Biochemist: The target is very short patch repair endonuclease, a bacterial DNA repair enzyme. Where does our nanobody sit on it?

Target: MADTLTPDKRSWNMSRIRSTNTKPEMIVRKLLHSLGCRFRLHKKDLPGKPDIVLKKYKIVIFVHGCFWHQHKRCKRSNIPKSNMSYWKPKLNRNTKRDNQHKADLKRADWRTIVIWECETKTIEKLEKKLIKSLS

Starting nanobody: QVQLQESGGGLVQPGGSLRLSCAASGFTSDYGIMSWVRQAPGEGREWVSSIVLSSGSKYYADSVKGRFTIARDNVKNTLYLLMDSLKSDDTAVYYCARIQVPGNDLSWGQGTQVTVSS

Predicted complex (target, then binder):
Amino acid sequence: MADTLTPDKRSWNMSRIRSTNTKPEMIVRKLLHSLGCRFRLHKKDLPGKPDIVLKKYKIVIFVHGCFWHQHKRCKRSNIPKSNMSYWKPKLNRNTKRDNQHKADLKRADWRTIVIWECETKTIEKLEKKLIKSLS
Amino acid sequence: QVQLQESGGGLVQPGGSLRLSCAASGFTSDYGIMSWVRQAPGEGREWVSSIVLSSGSKYYADSVKGRFTIARDNVKNTLYLLMDSLKSDDTAVYYCARIQVPGNDLSWGQGTQVTVSS
Repeated sequence: MADTLTPDKRSWNMSRIRSTNTKPEMIVRKLLHSLGCRFRLHKKDLPGKPDIVLKKYKIVIFVHGCFWHQHKRCKRSNIPKSNMSYWKPKLNRNTKRDNQHKADLKRADWRTIVIWECETKTIEKLEKKLIKSLS
Repeated sequence: QVQLQESGGGLVQPGGSLRLSCAASGFTSDYGIMSWVRQAPGEGREWVSSIVLSSGSKYYADSVKGRFTIARDNVKNTLYLLMDSLKSDDTAVYYCARIQVPGNDLSWGQGTQVTVSS
């Protein structure tokens, strides 16, 4: 069965891409707050404008949509075949930009943690991932 | 400022058991996270286990799940790691860590050596 993206469905996908304060991002923030962590949001002067900054730990957190940032081996990142020429250049540019930002952050001695939207579906697994990263 | 002191390490044969202790002194609260982290010679740090102080939720690395147990004595302000079925791969310096809240301060102890050898 071929994936089909009509003009309406493609318009839908574009309108659902948000840059800040997404539902997965809010889940991560609430969990950090419940753990007692203090953090800054959306630090514009850091490469990639990380969603969450834990300054004392020198940790930045990116909360990535699986499709827009191309989560490897994730069903949410599949590109519909009928719209490959539209999406592939855009998504490849995002991947290259993400990698450059991670490299820039590493050179500035920041640890980068990526939380994928699909990882926010199971709170216990998300909490474990955060705790492991903070320890 | 929280001070952490690990103890209970030593030499043990494969299959043996040890109990590590981490005594905390100074300011403490019912919030935060306490963790065990280990470092084998020439390796980076490896997270082992954590307990969330407010909820009591416990988490384990896959490499130790089912063999290690984290526990806390709230009265004595002491964290334990009960290690059973020890393997040579468990040989490391074990550190206790506390994420203090508010303020997000991370405190470390000096570590205690665990050696599993026949």

Structural biologist: It covers the target's residues 34 to 39, 54 to 57, and the last helix through to the terminal S135. Numbering is sequential along each chain, with no antibody scheme. All structures and outcomes here are computed, not measured.

Biochemist: How do Y to H at position 59 and V to T at position 101 affect binding?

Structural biologist: Negligibly, by prediction, so the start remains the running best. The pose shifts. In CDR2, H59 keeps the hydrogen bond to target E127 but loses packing on E127 and I131. In CDR3, T101 rests on target G36 as valine does.

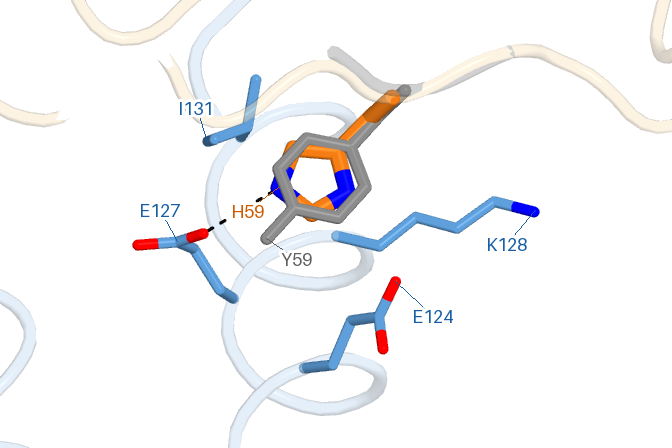
Y to H at position 59 beside target E127, K128 and I131, with the old side chain gray, the new orange and the target blue. These views use one predicted model apiece and draw its polar contacts as dashes; only those that persist from model to model count as bonds in the text.

Biochemist: Take V to L at position 101, P to A at 102, G to E at 103 and N to Q at 104. Affinity-enhancing or reducing?

Structural biologist: Expected to be greatly enhancing, and this becomes the running best. Binder L101 leaves target G36 for the hydrophobic L35, C37, Y57 and L134. Binder A102, with the amide hydrogen proline lacks, pairs backbones with G36. Binder Q104 extends asparagine's bonding to the target backbone from R38 to K55, K56 and Y57, while E103 keeps a backbone bond to K56. Longer reach plausibly helps, but the replacements share the credit.

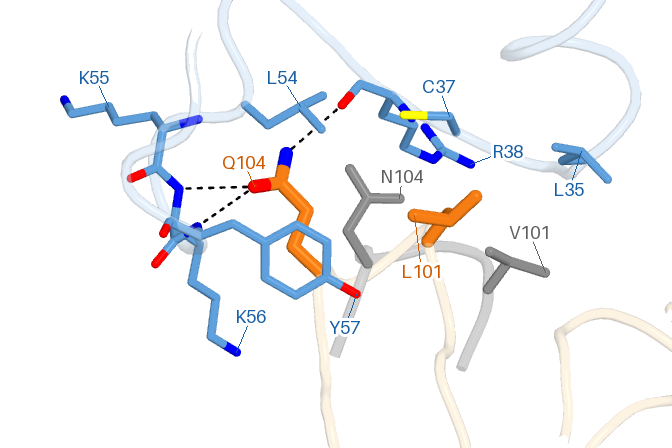
N to Q at position 104 and V to L at 101, with target L35, C37, R38 and Y57.

Biochemist: Do I to F at position 33 and S to R at position 54 improve or worsen binding?

Structural biologist: They improve predicted binding, and both carry forward. In CDR1, F33 spans target I131 and L134, where isoleucine reaches only I131, and neighbouring G32 gains a backbone bond to target L35. Binder R54 makes no lasting contact, so the ring is the likelier contributor, though it isn't isolated.

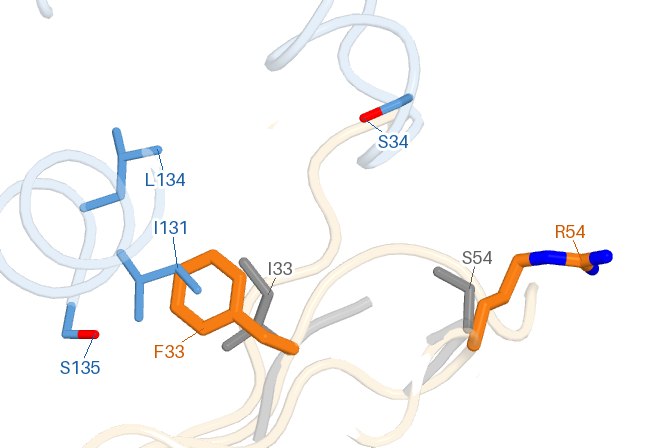
I to F at position 33 and S to R at 54, with target S34, I131 and L134.

Biochemist: Is the variant with G to L at position 32, F to M at 33, Y to W at 59 and I to V at 99 a poorer binder?

Structural biologist: Yes, far poorer in the prediction. The pose shifts, binder L32 loses the backbone bond to target L35, and binder W59, lacking a hydroxyl, loses the bond to target E127. All the new side chains find packing, which apparently cannot compensate.

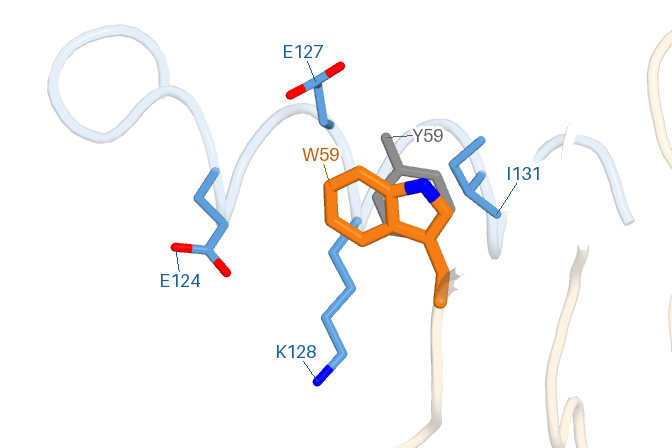
Y to W at position 59 near target E127 and I131, with the old binder overlaid on the new pose.

Biochemist: Do Y to L at position 31, F to N at 33, I to V at 99 and L to V at 101 tend to improve or spoil binding?

Structural biologist: They are predicted to spoil it badly. Binder N33 and V101 both fall short of target L134, and V101 retreats to target G36. Binder L31 moves to target S34, and binder V99 loses target S135. Smaller side chains probably leave the hydrophobic patch underfilled.

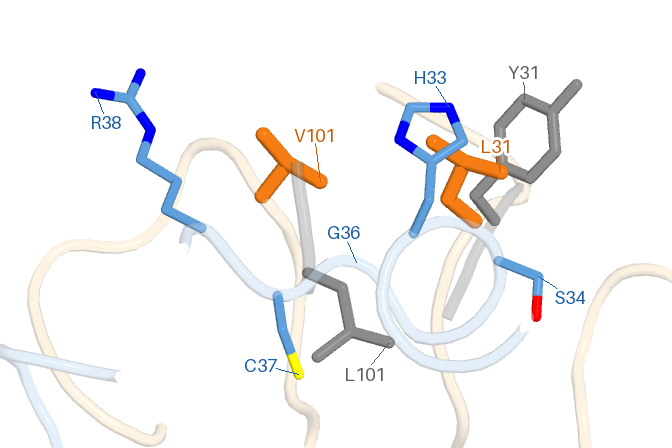
L to V at position 101 and Y to L at 31 near target S34 and G36, with the old binder overlaid on the new pose.

Biochemist: Would V to L at position 52 and Y to R at position 59 tighten or loosen the grip?

Structural biologist: Loosen it greatly, as modelled. Binder L52 still meets target L35. Binder R59 forms a salt bridge with target E127 but gives up tyrosine's packing along that helix, suggesting that a charge pair is a poor exchange for the ring.

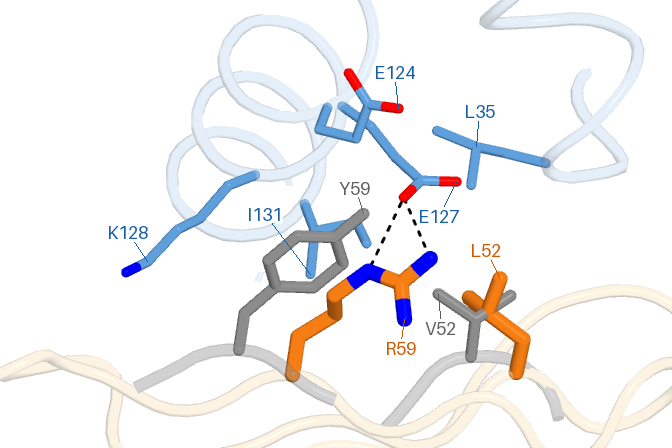
Y to R at position 59 and V to L at 52, with target L35, E127 and I131.

Biochemist: What is the impact of G to S at position 32, S to T at 35 and L to F at 101?

Structural biologist: Negative, the prediction says. Binder T35 keeps the hydrogen bond to target S135. Target L35, however, loses its backbone bond to binder position 32 and its packing with positions 31 and 101, which may explain the decline.

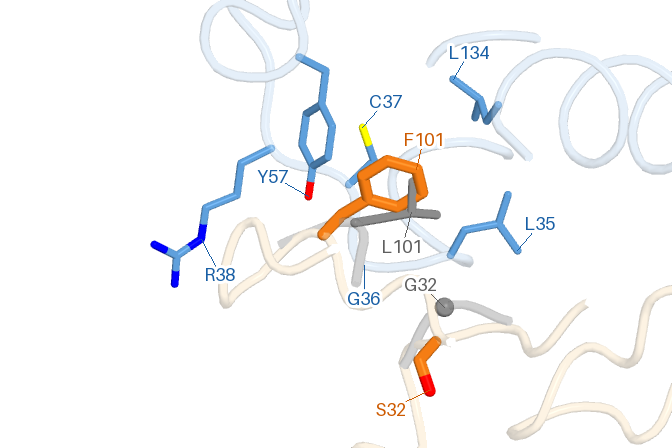
L to F at position 101 and G to S at 32, with target L35, C37, Y57 and L134.

Biochemist: Should T to I at position 28, D to T at 105 and L to T at 106 enhance or reduce affinity?

Structural biologist: They are expected to enhance it, giving a new running best. Binder T106 hydrogen-bonds to target Y57, which leucine only grazes. Binder T105 retains its backbone bond to that tyrosine, and position 28 stays off the interface. The added polar contact is a plausible cause, though not separately tested.

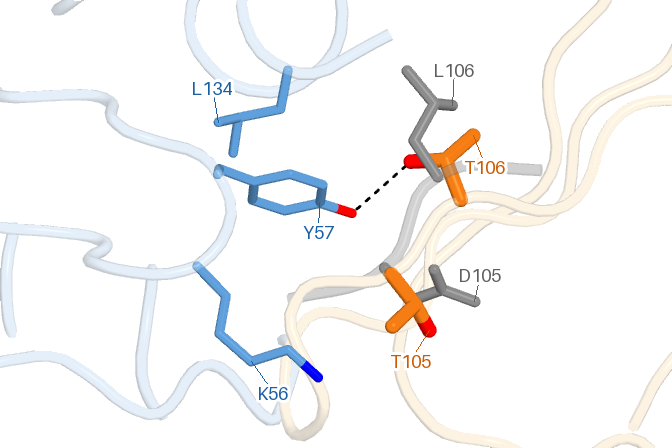
D to T at position 105 and L to T at 106, with target K56, Y57 and L134.

Biochemist: Can you tell me whether Y to N at position 31 and F to Y at position 33 improve or worsen binding to the target?

Structural biologist: Neither; the prediction looks neutral, so they aren't kept. Binder N31 still touches target G36. Binder Y33 adds hydrogen bonds to target I131 and S135, but it and L101 lose target L134. Gains and losses may cancel.

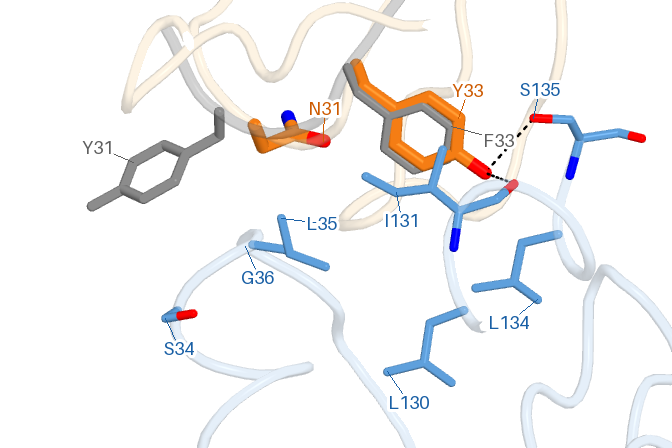
F to Y at position 33 and Y to N at 31, with target G36, I131, L134 and S135.

Biochemist: With G to L at position 32, V to A at 52, Y to W at 59 and Q to Y at 104, is the variant poorer than the running best?

Structural biologist: Yes, a much poorer predicted binder. Binder L32 and A52 largely let go of target L35, and W59 loses the hydrogen bond to target E127. Binder Y104 lies against target K56 and Y57 without glutamine's bonds to the backbone. Any of these losses could matter.

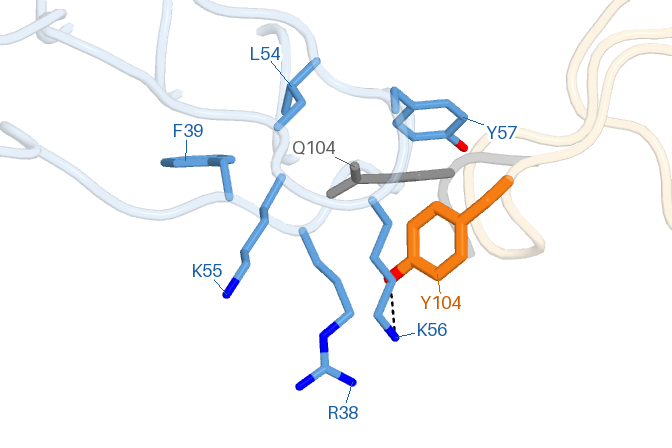
Q to Y at position 104, with target R38, K55, K56 and Y57.

Biochemist: Do F to L at position 33 and T to I at position 106 tend to help or spoil binding?

Structural biologist: They tend to spoil it in the model. Binder L33 holds target I131 but misses L134, and binder I106 touches target Y57 with no hydroxyl to bond to it.

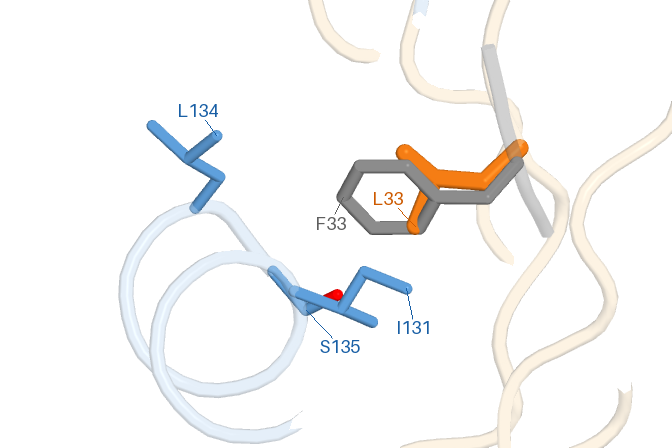
F to L at position 33, with target I131, L134 and S135.

Biochemist: Would Y to P at position 31, F to V at 33 and Q to Y at 104 tighten or loosen the hold?

Structural biologist: Loosen it sharply, by computation. Binder P31 only skims the target, V33 misses target L134, and G32 loses its backbone bond. Binder Y104 bonds only to the backbone of target R38; its bulky ring probably cannot mimic glutamine's amide.

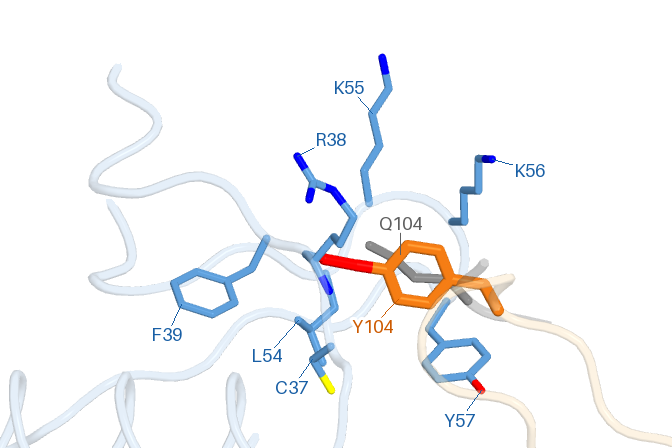
Q to Y at position 104, with target C37, R38, K56 and Y57.

Biochemist: How would you describe the impact of F to I at position 33 and T to I at position 106?

Structural biologist: Most likely negative, as modelled. Binder I33 loses target L134, I106 loses the hydrogen bond to target Y57, and G32 unpairs from target L35. As with leucine at 33, the effects of the two positions cannot be separated.

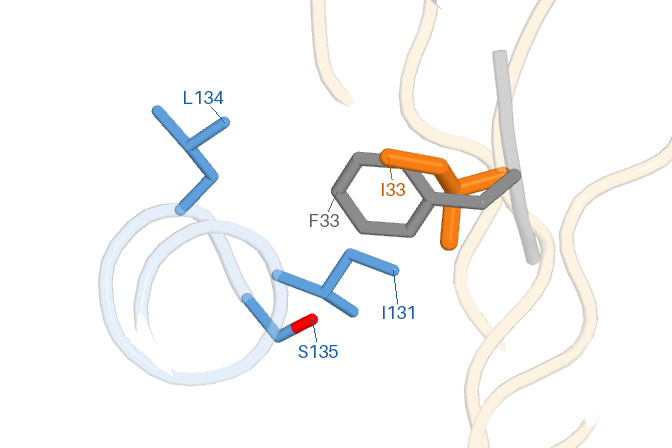
F to I at position 33, with target I131, L134 and S135.

Biochemist: Are Y to F at position 31, L to V at 101 and Q to Y at 104 affinity-enhancing or reducing?

Structural biologist: Expected to be strongly reducing. Binder F31 loses steady contact, V101 gives up target L35 and L134, and Y104 again bonds only to target R38. Binder T105 and T106 also lose their bonds to target Y57, so the disturbance seems to spread along CDR3.

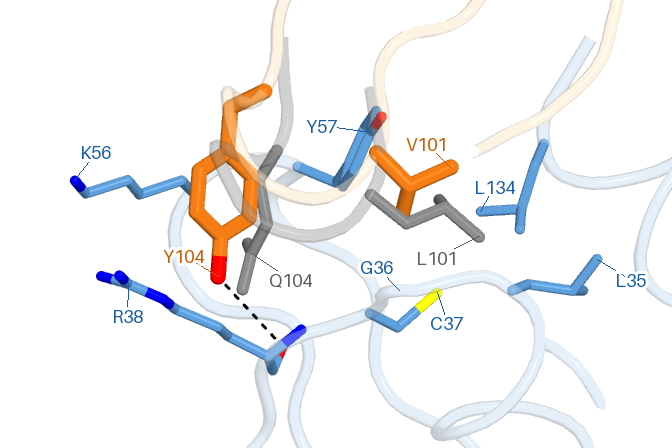
Q to Y at position 104 and L to V at 101, with target L35, R38, Y57 and L134.

Biochemist: Can you tell me whether G to Q at position 32, S to V at 50 and A to V at 102 improve or worsen binding?

Structural biologist: They worsen predicted binding considerably. Binder V50 gains packing on target I131, but binder positions 32 and 102 lose their backbone bonds to target L35 and G36. Larger side chains may keep the main chains apart.

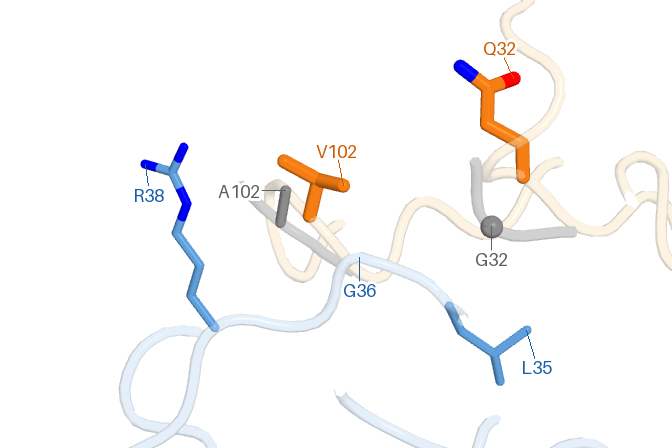
A to V at position 102 and G to Q at 32, with target L35, G36 and R38.

Biochemist: Do F to I at position 33 and L to H at position 101 give a poorer binder?

Structural biologist: Yes, far poorer by prediction. Binder H101 keeps leucine's packing partners and adds hydrogen bonds to target R38 and Y57. Yet binder T105 and T106 lose theirs to Y57, and I33 misses target L134. The contacts don't fully explain so large a drop.

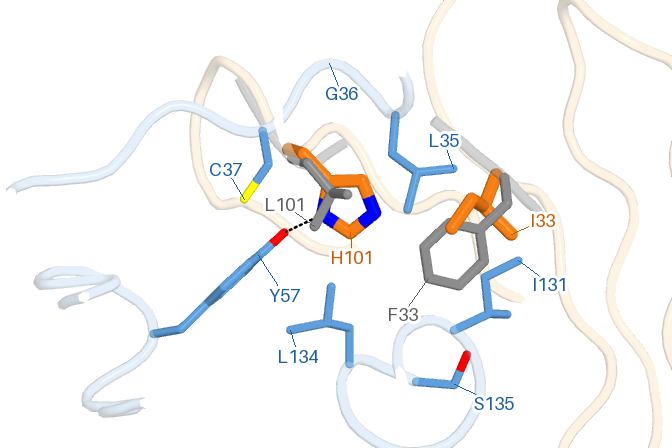
L to H at position 101 and F to I at 33, with target L35, Y57, I131 and L134.

Biochemist: Do S to R at position 57 and Q to D at position 100 tend to improve or spoil binding?

Structural biologist: They seem to do neither in the model, and the running best stands. Binder R57 makes a salt bridge with target E127, which serine hardly reaches, while binder position 100 still only brushes target Y57. Competition from water may limit the bridge's value.

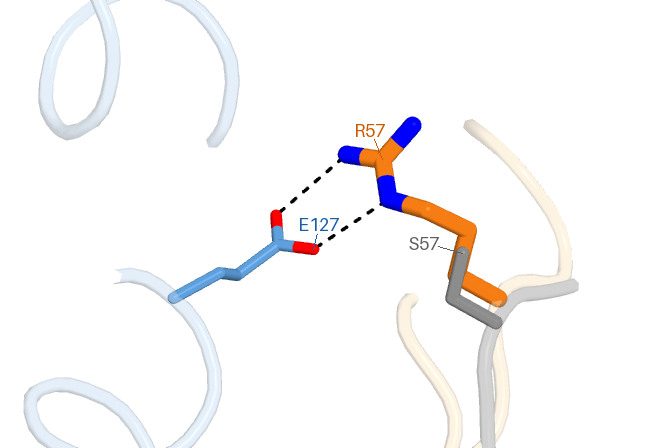
S to R at position 57, with target E127.

Biochemist: Would Y to N at position 31, S to T at 55 and T to K at 106 tighten or loosen the grip?

Structural biologist: Neither is expected, so they aren't adopted. Binder N31 stays on target G36, and binder T55 has no stable contact. Binder K106 trades the bond to target Y57 for bonds to the backbone of L134 and S135, apparently an even exchange.

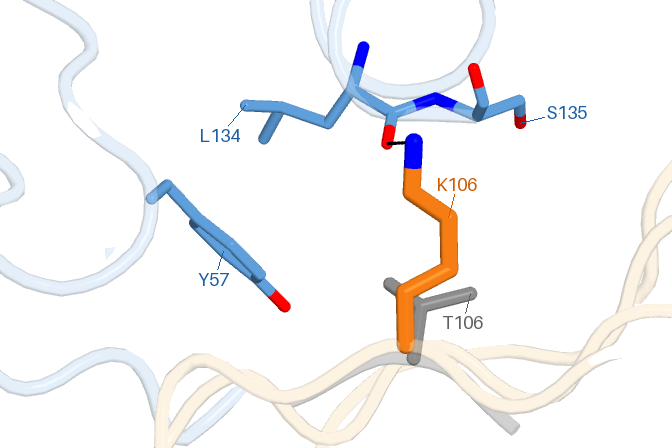
T to K at position 106, with target Y57, L134 and S135.

Biochemist: Which design is best overall?

Structural biologist: The eighth variant, predicted to bind far better than the start, with a confidently modelled interface. Its replacements leave I28, F33, R54, L101, A102, E103, Q104, T105 and T106.

Final nanobody: QVQLQESGGGLVQPGGSLRLSCAASGFISDYGFMSWVRQAPGEGREWVSSIVLRSGSKYYADSVKGRFTIARDNVKNTLYLLMDSLKSDDTAVYYCARIQLAEQTTSWGQGTQVTVSS

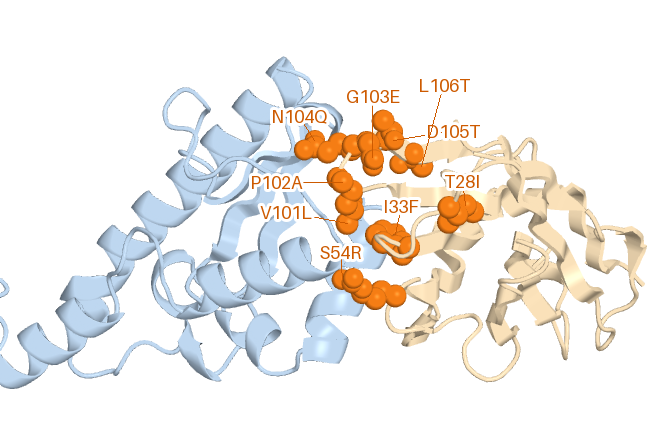
The final complex, with the target pale blue, the binder pale orange and side chains that differ from the start as orange spheres.

Biochemist: What does this target want from a binder?

Structural biologist: The predictions favor a hydrophobic centre: binder F33 on target I131 and L134, and binder L101 on target L35, C37 and L134. Around it they favor hydrogen bonds, from binder Q104 to the target backbone at R38 and K55 to Y57, and from a polar residue at binder position 106. Small binder residues, G32 and A102, suit backbone pairing with target L35 and G36.

Along the target's last helix, binder Y59 supplies both packing and a hydrogen bond, though histidine appears tolerated in the starting design. The unchanged framework adds W47 packing and a D62 salt bridge to target K128.

The predictions disfavor variants with non-aromatic residues at binder position 33, larger ones at 32, tryptophan or arginine at 59, valine, phenylalanine or histidine at 101, valine at 102, tyrosine at 104 or isoleucine at 106. Because these replacements come in combinations, each individual preference is an inference.